Mutating a minibinder against an actinomycete oligoribonuclease

The target is oligoribonuclease from Actinomycetes, with the sequence: MSISSERIVWIDCEMTGLDVEDDALVEVGVLVTDADLNILGSGVEFVIKPGDESPAGALENMNDFVRSMHEASGLLPDIEHGVSMDYAQEQVLRYIKKYVPV

The starting minibinder is: MSKKREELVEKAEEGEGYVIVFRAEPGGEAEVIGVVKSTEEALKIAKEDPELKEELREFAKSPPEEVPPSEFVEELAKKLGPEDDLYIIVFVSN

Predicted starting complex, target first:
């Protein structure tokens, strides 16, 4: 089996905080690499507007430090216009499958 | 459990612009293997460090069940189906 057939999916998750039960995913970026860490394609990135699948109050209950950081980066106002979690996952799946050998 | 893991998570929460790279085993504690300023920097370091590259490859064999957002990653892995030669590594920041 050739190691050159290996693919690694690198998922970068931006959260409202690091608590599994209380925090929500608000931005996701995905890159696919080969085993030598060469990036395949251009990747995908989405700002996500949390819906019913996400913990209630995640945006409202974000601590002041995290909120200030996302405000300064420009992410916080972009969340209102973010895509749904399902849409982001569908697009991430399409990107990954494009570069996975069959 | 590690005081170092808590310390690095705290720095990420303070907004120092760090991305935490985890290694975790099923049913075990996560071990922080690095703190970098971006995913691109993590990839660059791993490409130039064979030991870190191998550790990140081992993490790609296991879903990250101990860090959010586990539902997103689990549903994605389910929809990908058979996972021969496909590995997933998740970086989490706030």
């Amino acid at each position: 089996m050739s190691i050159s057939s290996e693919r690694i999916v690198w998922i970068d998750c931006e959260m409202t905080g690091l608590d599994v039960e209380d925090d929500a995913l608000v931005e996701v970026g995905v890159l696919v690499t080969d085993a030598d860490l060469n990036i395949l394609g251009s990747g995908v990135e989405f700002v996500i507007k949390p819906g019913d699948e996400s913990p209630a109050g995640a945006l409202e209950n974000m601590n002041d430090f995290v909120r200030s950081m996302h405000e300064a980066s420009g992410l916080l106002p972009d969340i209102e216009h973010g895509v749904s979690m399902d849409y982001a996952q569908e697009q991430v799946l399409r990107y990954i499958k494009k570069y996975v050998p069959v | 459990m590690s005081k170092k893991r808590e310390e690095l998570v705290e720095k990420a929460e303070e907004g120092e612009g760090y991305v935490i790279v985890f290694r975790a085993e099923p049913g075990g504690e996560a071990e922080v293997i690095g703190v970098v300023k971006s995913t691109e920097e993590a990839l660059k370091i791993a490409k130039e460090d064979p030991e870190l590259k191998e550790e990140l490859r081992e993490f790609a064999k296991s879903p990250p069940e101990e860090v959010p957002p586990s539902e997103f990653v689990e549903e994605l892995a389910k929809k990908l189906g058979p996972e021969d030669d496909l590995y997933i590594i998740v970086f989490v920041s706030n």

All structures and binding effects described here come from computation rather than experiment.

1. The first mutant combines F72M and S93V. The binder's helical Phe72 rests against target Leu25, Val28, Met85 and Gln89, while Ser93, on its third strand, hydrogen-bonds to target Cys13, Glu14 and Met15. Predicted binding is weaker, and no reliable complex emerges. Losing either the ring in a hydrophobic patch or the serine hydroxyl could be responsible.

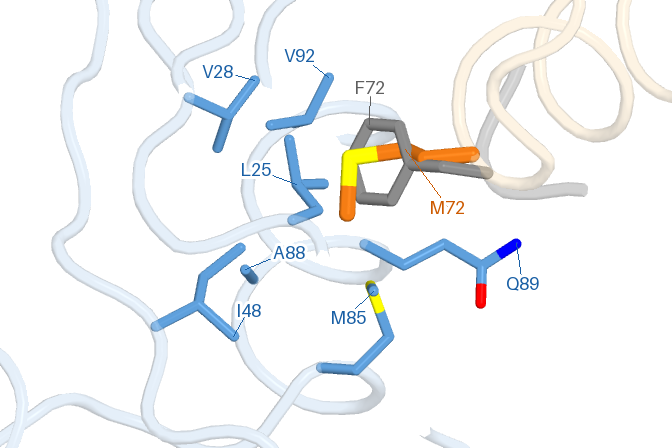
F72M with target Leu25, Val28, Met85 and Gln89, the old side chain in gray, the new in orange and target residues in blue. The close-ups each come from a single predicted structure, whose polar contacts are dashed; the discussion ignores those that don't recur across predictions.

2. E14T and A60W replace binder residues that only graze the target, Glu14 at Phe65 and Ala60 at Ile8. The mutant is about level with the incumbent in the prediction and is set aside. Neither new side chain holds a contact, which suggests both positions are peripheral.

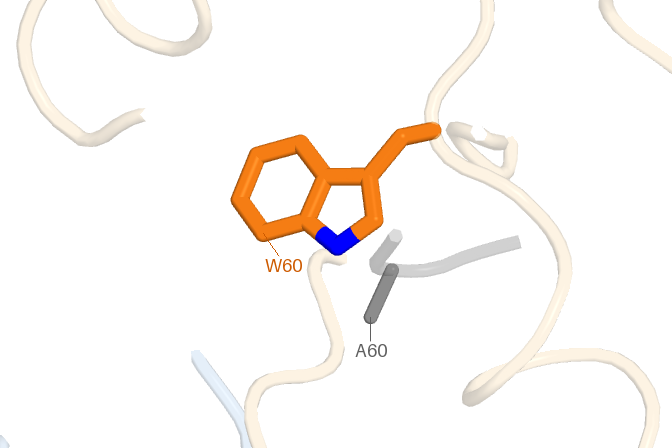
A60W, with no target residue near enough to draw.

3. K47Y, P69V, F72V and Y87F come together. Lys47 lies against target Leu37, Pro69 against Cys13 and Met15, and Phe72 in its hydrophobic patch; Tyr87 touches target Glu6 and pairs its backbone with Arg7 and Val9. This mutant comes out behind in the prediction, its placement uncertain. Valine may be too short to replace Phe72, though the other mutations could contribute.

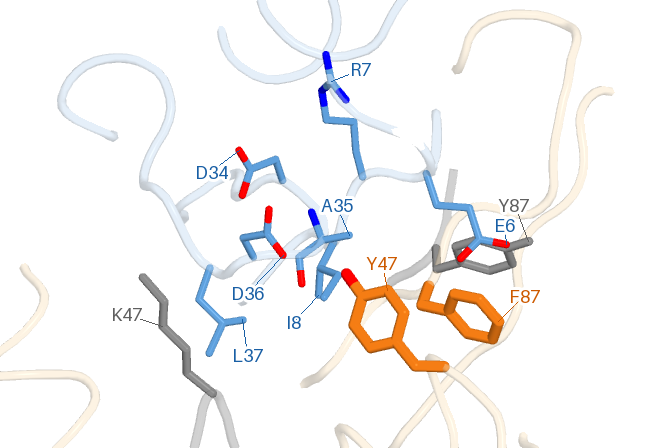
Y87F and K47Y with target Glu6, Arg7, Ile8 and Leu37.

4. Next are V9A, P69I, F72Y and K79R. The binder's Val9 has no lasting contact, Pro69 and Phe72 sit as before, and Lys79 hydrogen-bonds to target Gln89 and leans on Leu93. The predicted binding is weaker, with no dependable binding mode. A tyrosine hydroxyl might be costly to bury at position 72, but its effect is not isolated.

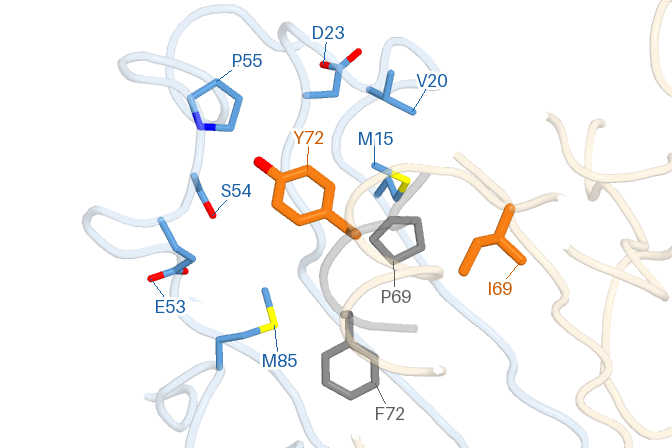
F72Y and P69I with target Met15, Val20, Asp23 and Met85.

5. This mutant carries R57K, E75R, L86H and V92R. In the binder, Arg57 makes no regular contact, Glu75 brushes target Gln89, Leu86 nestles against Arg7, Val9 and Val100, and Val92 skims Cys13, Met15 and Leu18. It falls behind in the prediction and cannot be placed with confidence. Polar side chains at 86 and 92 plausibly suit their largely nonpolar surroundings poorly.

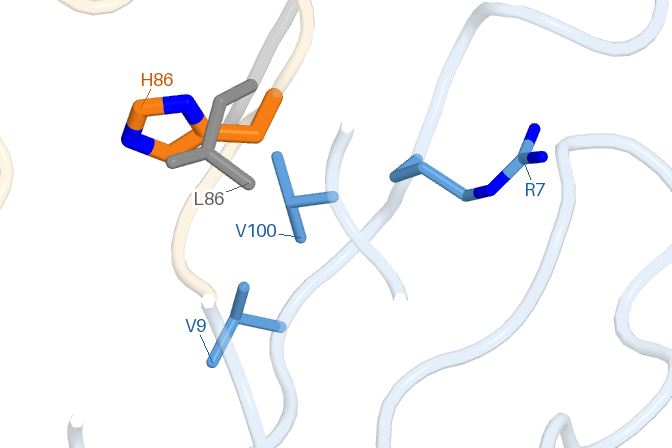
L86H with target Arg7, Val9 and Val100.

6. E13M and E14F, at positions with little or no contact, accompany L76Q and L80E. The binder's Leu76 and Leu80 line a target helix, the former at Gln89, Val92, Leu93 and Ile96, the latter at Leu93, Ile96 and Lys97. Binding is predicted to weaken, and the complex is poorly defined. An amide and a carboxylate probably make poor partners for this greasy helix face.

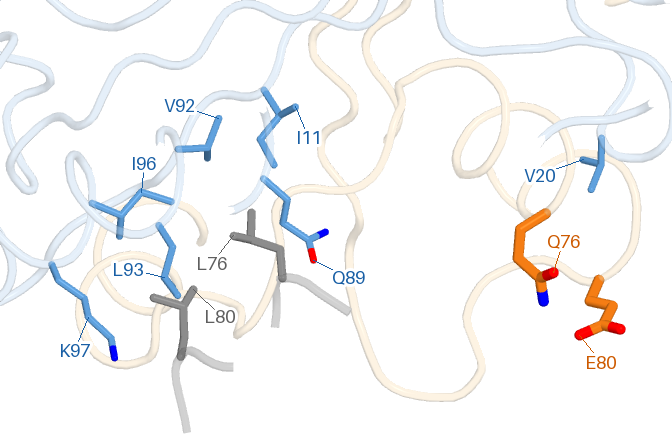
L76Q and L80E on the earlier pose, with target Gln89, Val92, Leu93, Ile96 and Lys97.

7. A12I, in the binder's first helix, is paired with P82L, in a loop; neither original residue keeps contact with the target. The mutant comes out far ahead in the prediction and becomes the incumbent. Ile12 has no steady partner and Leu82 only grazes target Val100, but the binder shifts. Its Lys4 gains a salt bridge to target Glu27, Leu8 meets Asp12, and Leu43 takes over from Lys47 at Leu37, while Leu76 leaves Ile96. The benefit seems indirect, perhaps through better seating of the first helix, and cannot be assigned to either mutation.

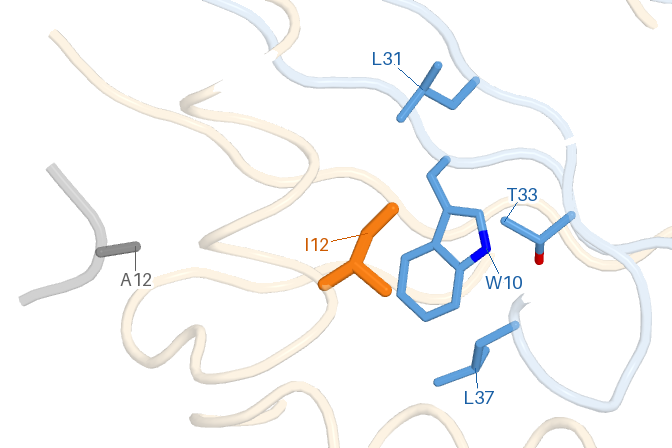
A12I, the old binder overlaid on the new pose, with target Trp10, Leu31, Thr33 and Leu37.

8. A46V and E66K alter Ala46, which brushes target Ser5, and Glu66, which brushes target Val20. Predicted binding is essentially unchanged, so the incumbent stays. Val46 reaches target Ile8 and Lys66 still only skims Val20; the added nonpolar contact apparently counts for little here.

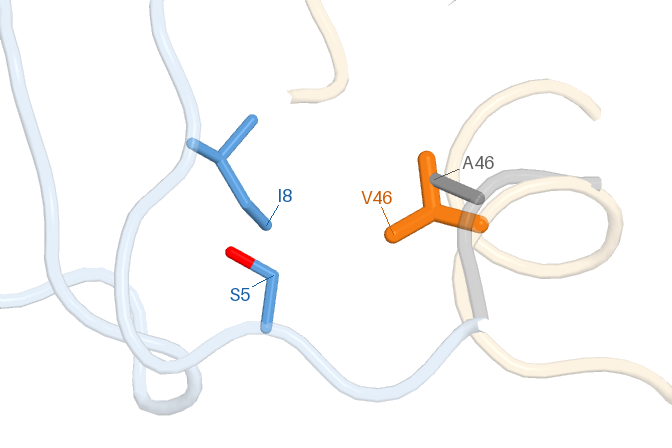
A46V with target Ser5 and Ile8.

9. Y87R and V92I both fall on the binder's third strand, where Tyr87 pairs its backbone with target Val9 and Val92 lightly touches Cys13, Met15 and Leu18. Predicted binding is much weaker, and no trustworthy arrangement is found. Arginine near target Arg7 might be repelled, or either mutation might disturb the strand's packing.

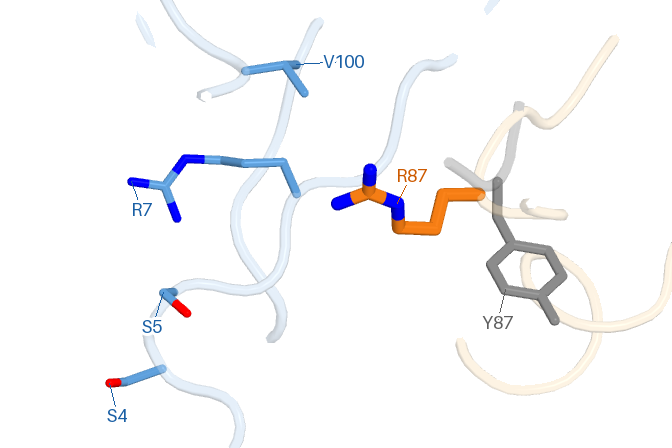
Y87R with target Ser4, Ser5, Arg7 and Val100.

10. A46V, at the alanine that grazes target Ser5, now joins E7K and V9E, at first-helix positions without stable contacts. This mutant comes out ahead in the prediction, and all three mutations are carried forward. Val46 again meets target Ile8, while Lys7 and Glu9 find no steady partner. Since A46V gave no gain alongside E66K, the altered helix charges may matter, but the contacts do not explain how.

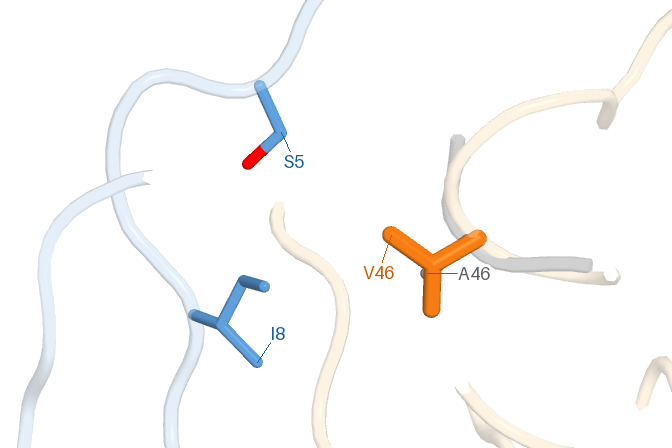
A46V with target Ser5 and Ile8.

11. R5L, L52I, E66K and P69A follow. The binder's Arg5 forms a salt bridge with target Asp12, Leu52 has no persistent contact, Glu66 rests on Val20, and Pro69 on Cys13. Predicted binding is stronger, making this the incumbent. Leu5 gives up the salt bridge and settles onto target Gly29, Leu31, Gly43, Val44 and Glu45, while the other positions keep their previous roles. Leucine covering a strand surface left open by glycines is the likeliest explanation, though it is not tested alone.

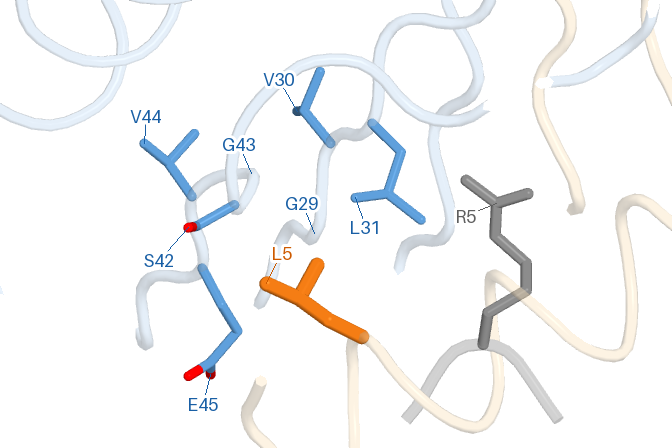
R5L, the old binder overlaid on the new pose, with target Gly29, Leu31, Gly43, Val44 and Glu45.

12. L5Y changes the leucine on that surface, Y18I a tyrosine lying on target Leu18, and L76A the leucine against target Gln89, Val92 and Leu93. The mutant trails the incumbent in the prediction. Tyr5 contacts only target Ser42, Ile18 hardly reaches Leu18, and Ala76 retains only Leu93; the binder's Phe91 also loses Asp12. Packing thins at every mutated site, probably because tyrosine is too bulky and the other replacements too small.

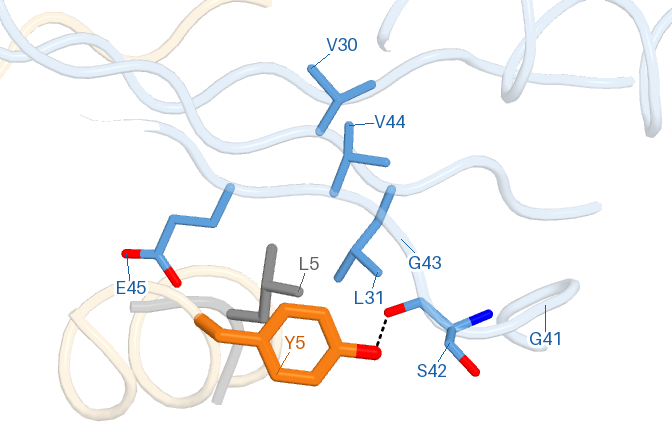
L5Y with target Leu31, Ser42, Gly43, Val44 and Glu45.

13. F72I, E75V, L76Y and D85W are combined. Phe72 now spans target Leu25, Val28, Met85, Ala88, Gln89 and Val92, with Leu76 alongside; Glu75 grazes target Gln89 and Asp85 grazes Ser4. Predicted binding weakens. Ile72 keeps only Leu25, although Val75 now rests on Gln89, Tyr76 adds Ile11, and the binder's Lys79 and Leu80 gain Gln89 and Lys97. Trp85 remains marginal. These gains apparently fail to offset the missing phenyl ring.

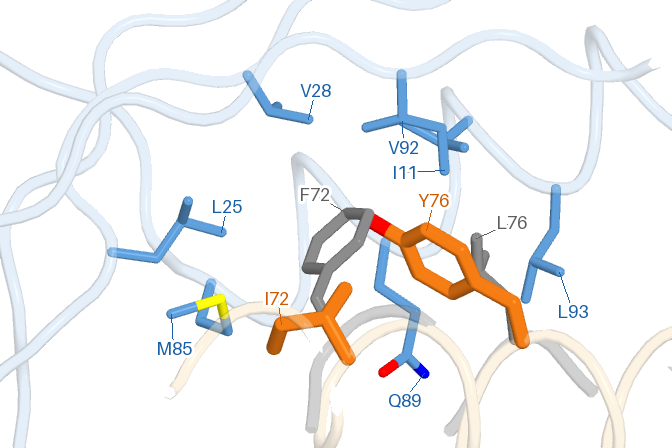
L76Y and F72I with target Ile11, Leu25, Val28, Met85, Gln89, Val92 and Leu93.

14. Y18L, E71K and F91W affect Tyr18 on target Leu18, Glu71 on Val20, and Phe91, which covers target Trp10 and Asp12 and pairs its backbone with Ile11 and Cys13. The prediction is roughly a tie, and the incumbent remains. The binder's Leu18 loses contact, Lys71 stays on Val20, and Trp91 keeps the pairing and Asp12 but leaves Trp10. Binder Val92 gains target Met15 as Ser93 loses its bond to Cys13. These contacts may be dispensable, or the changes may cancel.

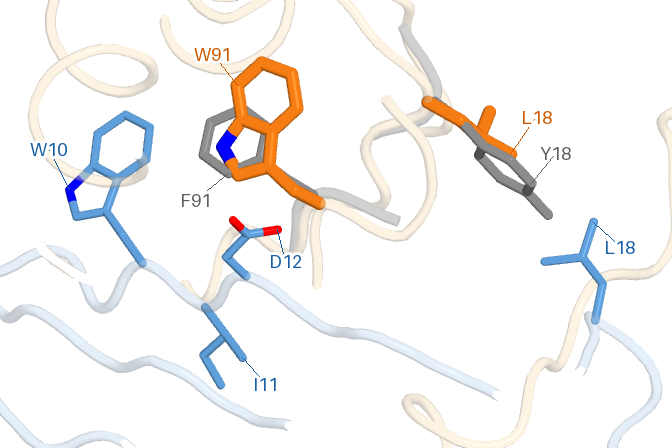
F91W and Y18L with target Trp10, Ile11, Asp12 and Leu18.

15. This mutant has V46L, V73P, L86A and I89L. Val46 and Val73 brush target Ile8 and Ile11 respectively, Leu86 sits against Arg7, Val9 and Val100, and Ile89 touches Ile8 and Trp10 while pairing with Val9 and Ile11. It comes out far behind in the prediction, without a credible docked structure. Proline could distort the helix bearing Phe72, alanine removes nonpolar bulk, and leucine favors strands less than isoleucine does; any of these may contribute.

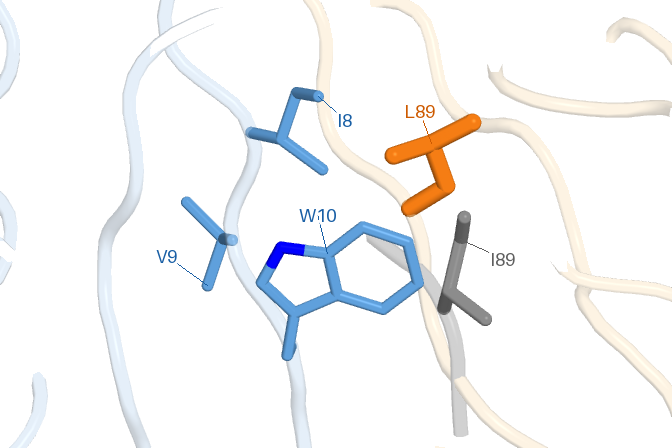
I89L with target Ile8, Val9 and Trp10.

16. V67L, P68I and S93N act near a target loop. Val67 touches target Met15 and Leu18, Pro68 fits against Met15, Leu18, Asp19, Val20, Asp23 and Ala24, and Ser93 pairs with Cys13. Predicted binding is weaker. Asn93 adds hydrogen bonds to target Asp12, Cys13 and Met15, but Leu67 merely grazes Val20 and Ile68 keeps only Met15, Val20 and Asp23. The lost close fit seems to outweigh the added bonds.

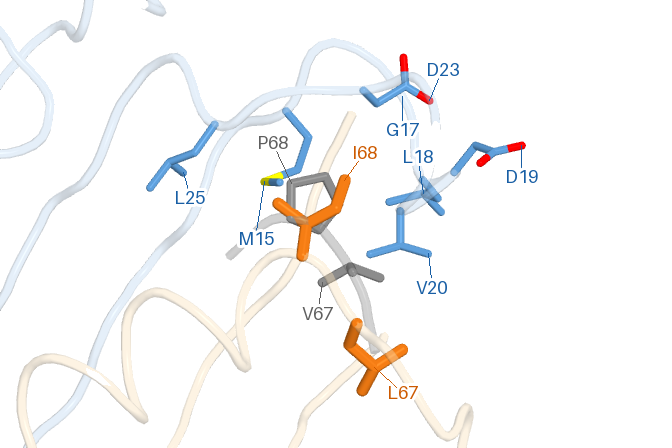
P68I and V67L with target Met15, Leu18, Asp19, Val20 and Asp23.

The best design is mutant 11, which carries R5L, E7K, V9E, A12I, A46V, L52I, E66K, P69A and P82L and is far ahead of the start in the prediction: MSKKLEKLEEKIEEGEGYVIVFRAEPGGEAEVIGVVKSTEEALKIVKEDPEIKEELREFAKSPPEKVPASEFVEELAKKLGLEDDLYIIVFVSN

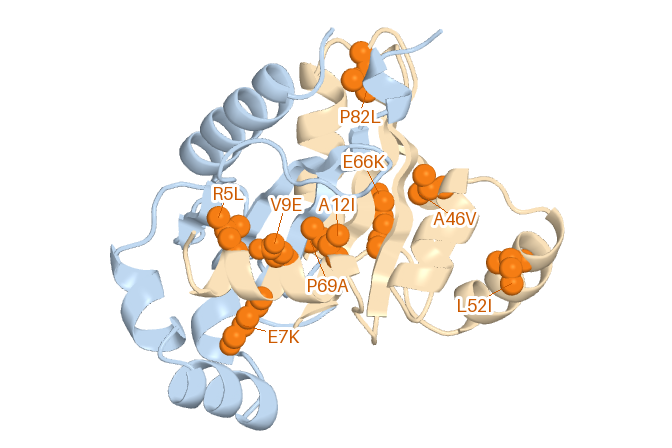
The final complex, with the target pale blue, the binder pale orange and side chains that differ from the start as orange spheres.

Against this target, the predictions favor a binder strand paired with target Val9, Ile11 and Cys13, carrying hydrophobic Leu86, Ile88, Ile89, Val90 and Phe91. On one flank they favor Phe72 in the patch around target Leu25, Val28 and Met85, leucines at 76 and 80 along the helix bearing target Leu93, and Val67 and compact Pro68 against the loop following target Met15. The binder's first helix supplies the other main surface: in the final model Leu5 covers target Gly29 and Leu31, Leu8 and Ile12 lie on Trp10 and Leu31, Lys4 forms salt bridges with Asp12, Glu14 and Glu27, and Lys11 forms one with Asp12.

The predictions disfavor replacing Phe72, even conservatively, putting polar or small residues at 76 and 86, placing tyrosine at 5 or arginine at 87, and introducing proline within the helix at 73. Each of these appears only alongside other mutations, so the individual warnings are inferences. Overall, the models appear to reward well-fitted nonpolar side chains around an intact strand pairing more than added bulk or extra hydrogen bonds.